# Side-chain chemistry at a minibinder interface with an Rrf2 family protein

This site asks a binder to cover a greasy, largely helical surface while accommodating the charged groups that border it. The target is an Rrf2 family protein from Planctomycetota, possibly a single domain of it, and the binder is a 69-residue minibinder that meets it with two helices. All structures and binding effects described here are inferred by computation, and none has been observed experimentally.

Target sequence: MLQLTRKTDYALVALADLARRKLDEAGPTSARTIAEAYSMPLPLLMNILKELAQAKLVTSTRGASGGYQIAVEPSRVSMLEVINAIEGPVKLSPCCDQLPIADQGCGREDLCPIHQGINRVHRRIIDFFGQVMLNELIDEQVVTTPLSTSAKS

Starting binder: SEMERIERVVENRLRSFDEFADELRRDFREENPGAGEEAIRAFERYIEEARRLFIRRLRALVLGVIANQ

Mutations are always in the binder. Each mutant is built from, and compared with, the reference: the best design so far, initially the starting binder.

## The surface around target Phe128

Leucine in place of Phe17, with valine in place of Ala39, is predicted to leave binding essentially unchanged. Leu17 still rests on target Phe128, and Val39 settles against target Ile114, which the alanine only grazes. An aromatic ring at 17 thus seems dispensable in this pairing. Neither mutation is kept.

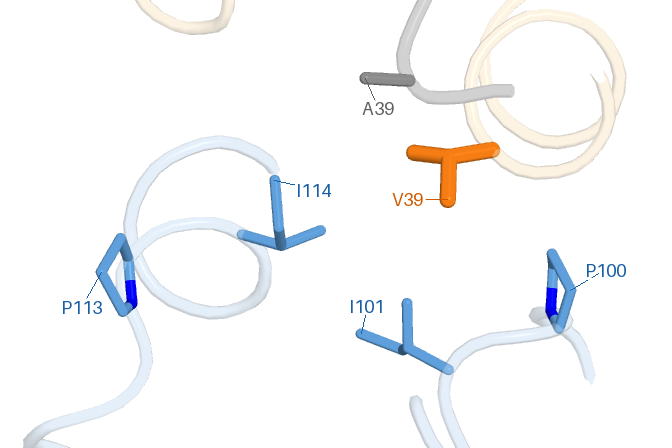
Valine in place of Ala39 near target Pro113 and Ile114, with the old side chain gray, the new one orange and target residues blue. Throughout, dashed lines are the polar contacts of just the one model drawn; a bond that most other predictions lack is treated as absent in the text.

Histidine in place of Phe20, with phenylalanine in place of Ile66, is predicted to weaken binding. Phe20 covers target Arg124, Ile125 and Phe128; histidine retains Phe128 and hydrogen-bonds to the Arg124 backbone, but leaves Ile125. Since neither residue at 66 has a steady partner, the smaller, more polar ring at 20 is the likelier cause.

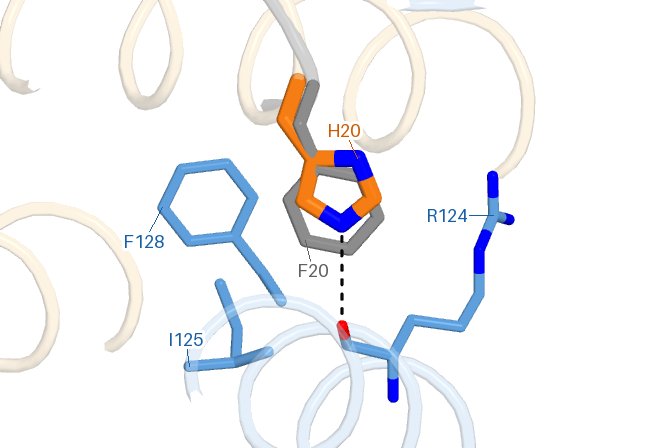
Histidine in place of Phe20, beside target Arg124, Ile125 and Phe128.

## The patch at target Leu12 and Leu137

Leucine in place of Val9 and alanine in place of Leu61 are together predicted to destabilize the complex severely. No reliable binding arrangement emerges. In the reference, both positions touch target Leu137, and Leu61 also reaches target Leu12. Alanine probably leaves a hydrophobic cavity, though crowding at 9 cannot be excluded.

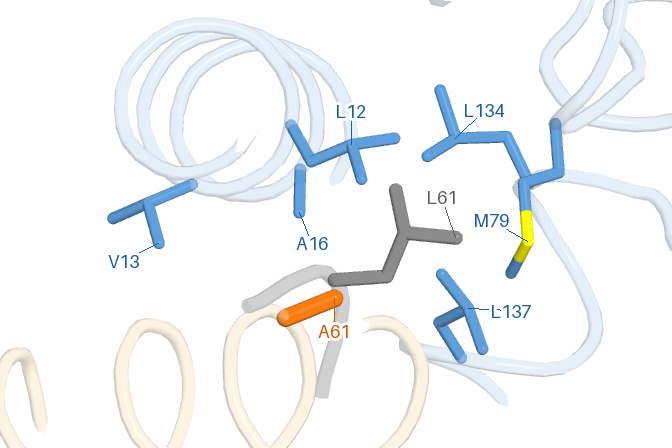
Alanine in place of Leu61, near target Leu12, Met79, Leu134 and Leu137.

Phenylalanine in place of Ala60, with tyrosine in place of Leu61, gives a large predicted loss. This mutant also cannot be placed with confidence. Ala60 lies against target Asp9 and Leu12, right beside Leu61, so two rigid rings may exceed the available room.

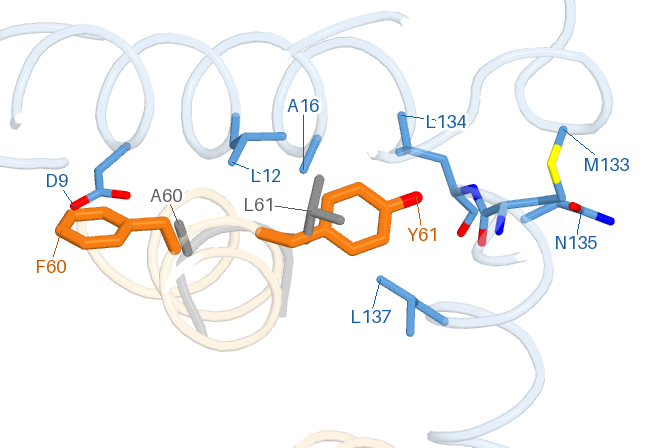
Phenylalanine in place of Ala60 and tyrosine in place of Leu61, overlaid on the reference pose near target Asp9, Leu12 and Leu137.

## Target Phe129 and the polar rim

With valine in place of Ala50 and methionine in place of Leu53, predicted binding holds about level. Valine keeps the contact with target Ile125, while methionine retains target Leu4 and Phe129 but not Leu2. These conservative exchanges appear tolerated, but are not carried forward.

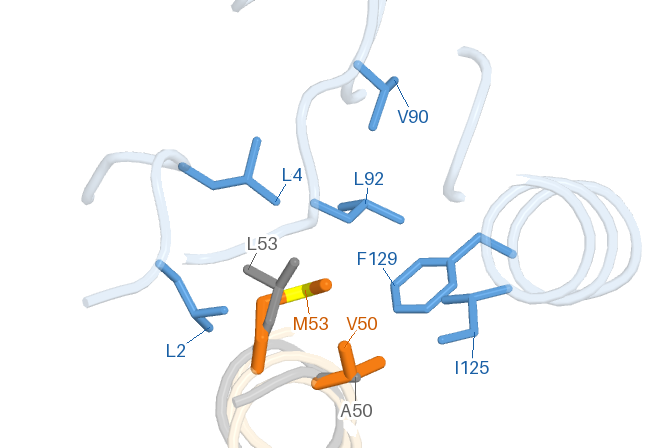
Valine in place of Ala50 and methionine in place of Leu53, among target Leu2, Leu4, Ile125 and Phe129.

Alanine in place of Arg13, with lysine in place of Arg56, is predicted to diminish binding. The arginines form salt bridges with target Glu136 and Asp9, respectively, and both bridges disappear. Ala13 only brushes target Val142, and Lys56 sits near the like charge of target Arg6. Losing these interactions without a useful substitute may outweigh a new bridge from binder Arg5 to target Glu140.

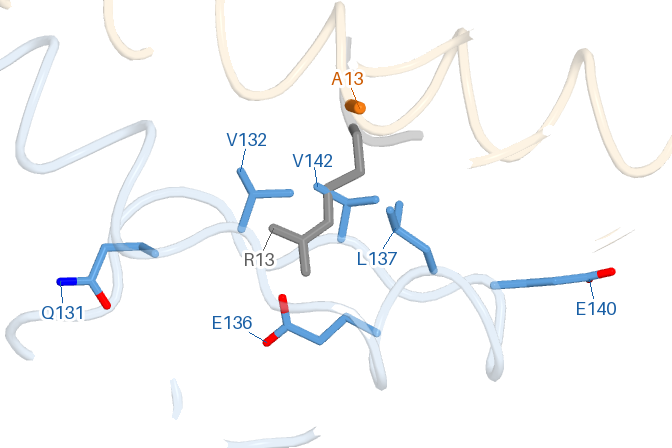
Alanine in place of Arg13, near target Glu136, Glu140 and Val142.

The mutant with histidine in place of Glu31 and isoleucine in place of Ala50 is predicted to impair binding. Histidine touches target Arg120 without the glutamate's salt bridge, although binder Asp27 picks up that partner. Isoleucine extends beyond target Ile125 to Leu92 and Phe129. The lost charge or crowding at 50 could be responsible; the contacts do not settle which.

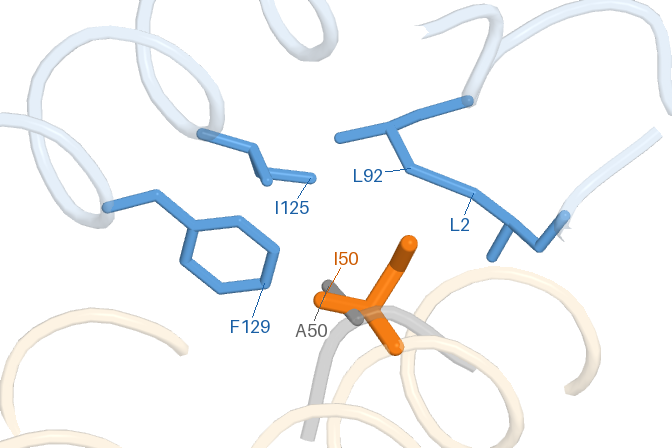
Isoleucine in place of Ala50, among target Leu92, Ile125 and Phe129.

Tyrosine in place of Asn12, with tryptophan in place of Leu53, brings no appreciable predicted change. Tyr12 lies along target Thr144 to Pro146 and hydrogen-bonds to the Thr145 backbone. Trp53 keeps the leucine's partners and adds target Ile83, while binder Arg56 comes near target Arg6. Broader contact does not guarantee a predicted gain, and the reference stands.

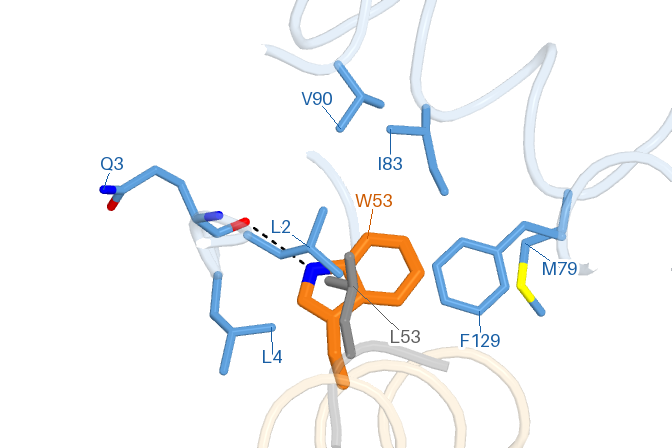
Tryptophan in place of Leu53, among target Leu2, Leu4, Ile83 and Phe129.

## From target Phe128 to Glu136

Tyrosine in place of Arg13, with methionine in place of Leu61, is predicted to strengthen binding. Tyr13 trades the salt bridge to target Glu136 for a hydrogen bond, adds another to the target's Met133 backbone, and leans on target Val132. Met61 keeps target Leu12 and Leu137 while reaching Met79, Val132 and Leu134. Its flexible, unbranched chain plausibly fills a space that alanine and tyrosine suit poorly, but the credit belongs to the pair. This mutant becomes the reference.

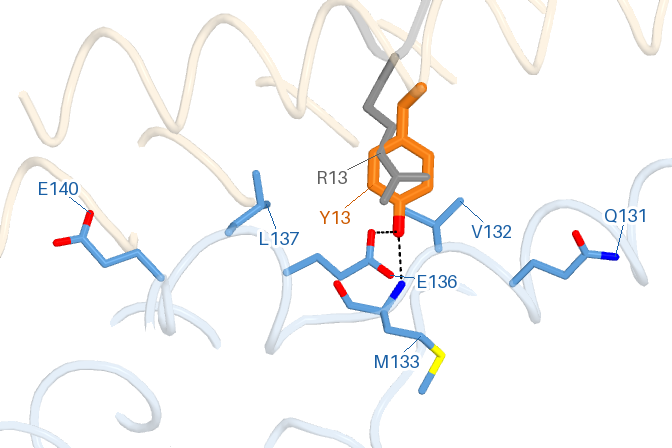
Tyrosine in place of Arg13, beside target Val132, Met133 and Glu136.

Phenylalanine in place of Ser16, with valine in place of Arg56, is predicted to weaken binding sharply. The model finds no dependable placement. Ser16 adjoins target Phe128, where a large ring might clash. Valine removes the bridge to target Asp9 and is also less favorable in a helix, so either mutation could contribute.

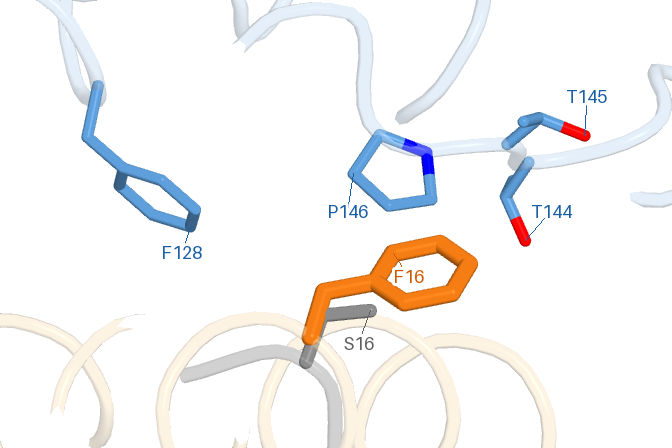
Phenylalanine in place of Ser16, near target Phe128, Thr144 and Pro146.

A large predicted loss accompanies glutamine in place of Ser16 and arginine in place of Phe17. The binder's position again becomes uncertain. Both original residues contact target Phe128, and bringing longer polar chains, one of them charged, against that ring is probably costly.

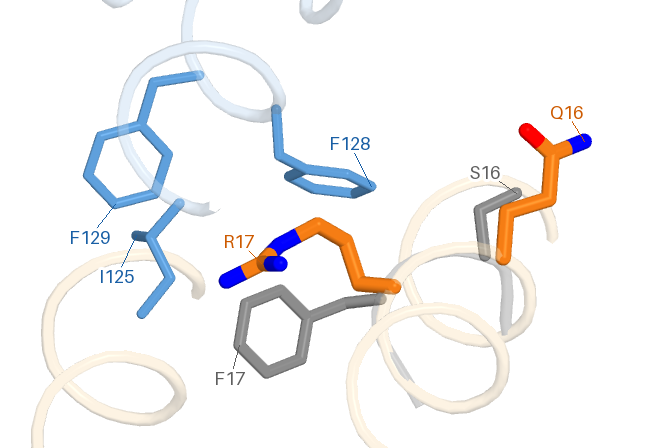
Glutamine in place of Ser16 and arginine in place of Phe17, overlaid on the reference pose near target Ile125, Phe128 and Phe129.

## Target Glu87 and the Leu92 loop

Tyrosine in place of Leu53, with glutamine in place of Arg56, is predicted to boost binding. The binder shifts, and Tyr53 exchanges target Leu2 and Leu4 for Ile83, Val90 and Leu92, keeping Phe129 and hydrogen-bonding to Glu87. That bond, which methionine and tryptophan do not make, may explain the benefit, although tyrosine is not tested alone. Gln56 only skims target Thr5 and Asp9, so the salt bridge from 56 is dispensable in this setting. Both mutations pass into the new reference.

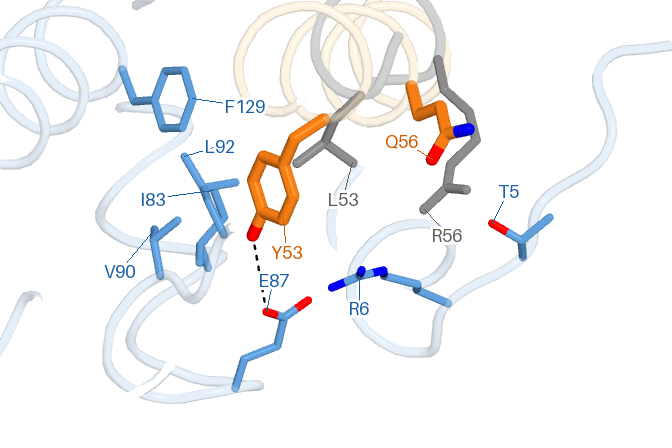
Tyrosine in place of Leu53 and glutamine in place of Arg56, near target Thr5, Ile83, Glu87 and Phe129.

Tyrosine in place of Phe17, with glutamine in place of Glu49, is predicted to impair binding. Tyr17 stays on target Phe128. Gln49 keeps target Leu92 but loses Ser93, and binder Met61 parts from target Val132. These small differences offer no clear explanation.

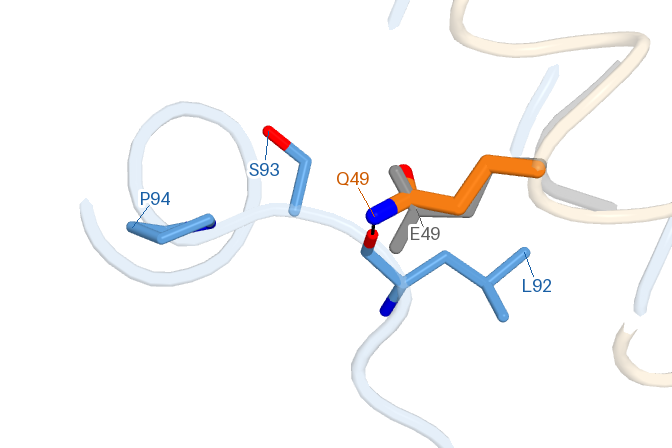
Glutamine in place of Glu49, beside target Leu92, Ser93 and Pro94.

## The target helix from Val121 to Phe129

Alanine in place of Phe17 and arginine in place of Tyr46 are predicted to destabilize the complex greatly. No trustworthy pose remains. In the reference, Tyr46 nestles among target Leu92, Ser93, Val121 and Ile125 and hydrogen-bonds to His122. Arginine would bring charge into this largely nonpolar pocket just as alanine uncovers target Phe128, and both effects may matter.

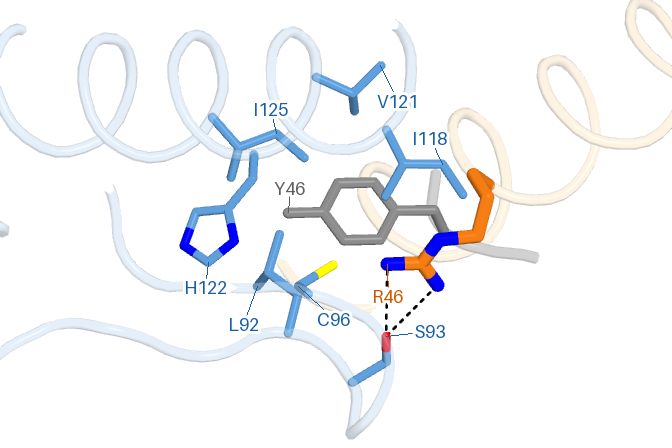
Arginine in place of Tyr46, among target Leu92, Val121, His122 and Ile125.

Methionine in place of Phe17, with tyrosine in place of Phe54, yields a predicted loss. Both keep their target partners: Phe128 for 17, and Met79, Phe128, Phe129 and Val132 for 54. The added hydroxyl may be buried without a hydrogen bond. Elsewhere, binder Glu49 leaves target Leu92 and Ser93, and binder Glu2 nears the like-charged target Glu140.

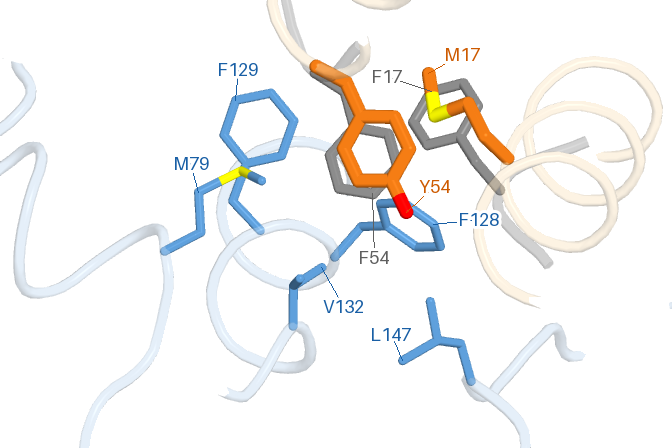
Methionine in place of Phe17 and tyrosine in place of Phe54, near target Met79, Phe128, Phe129 and Val132.

Tyrosine in place of Glu23, with methionine in place of Leu24, is predicted to diminish binding. Position 23 trades a glancing contact with target Arg124 for Thr149, while Met24 retains target Arg124 and Ile125. Binder Val9 and Glu49 lose target Glu140 and Leu92, respectively, but the cause of the decline is unclear.

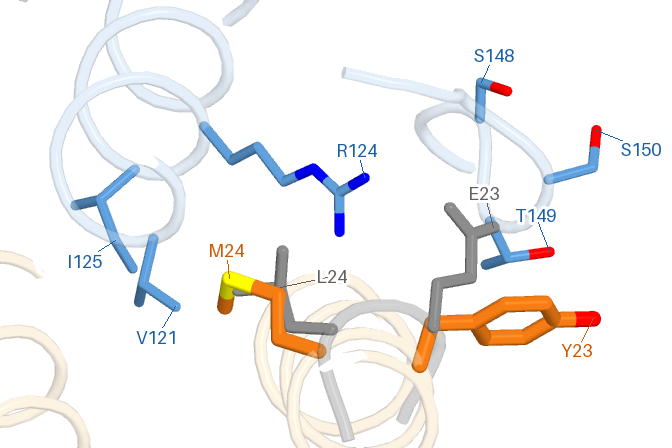
Tyrosine in place of Glu23 and methionine in place of Leu24, near target Arg124, Ile125 and Thr149.

## What the target asks of a binder

The best design carries Tyr13, Tyr53, Gln56 and Met61. It has a confidently modelled interface and is predicted to bind far better than the starting binder.

Final binder: SEMERIERVVENYLRSFDEFADELRRDFREENPGAGEEAIRAFERYIEEARRYFIQRLRAMVLGVIANQ

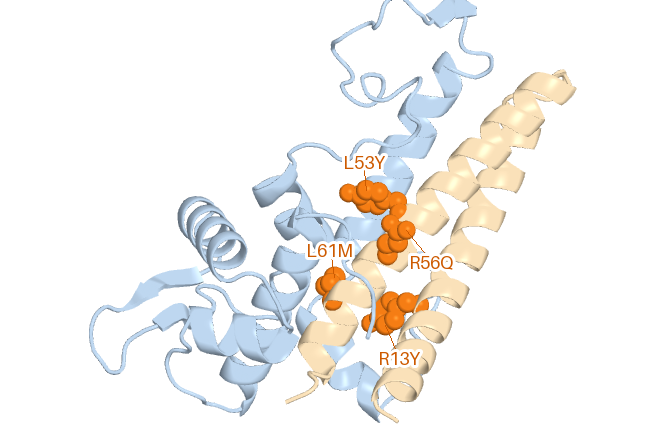
The final complex, with the target pale blue, the binder pale orange and side chains that differ from the start as orange spheres.

Because mutations come in pairs, single-position preferences remain inferences. The predictions favor a hydrophobic core, with binder Phe17, Phe20, Leu24 and Phe54 covering the target surface around Ile125, Phe128 and Phe129, and flexible Met61 between target Leu12 and Leu137. They favor tyrosine where the ring is sheltered and the hydroxyl has a partner: binder Tyr46 with target His122, and Tyr53 with target Glu87. Binder Tyr13 covers target Val132 and Leu137, though its hydrogen bonds do not persist in the final model. At the rim, binder Asp27, Glu31 and Arg57 retain salt bridges to target Arg124, Arg120 and Asp9, while 56 can be neutral glutamine.

The predictions argue against enlarging binder Ser16 or Ala60, trimming 17 or 61 to alanine, and placing charge or unpartnered polar groups against the target's hydrophobic core.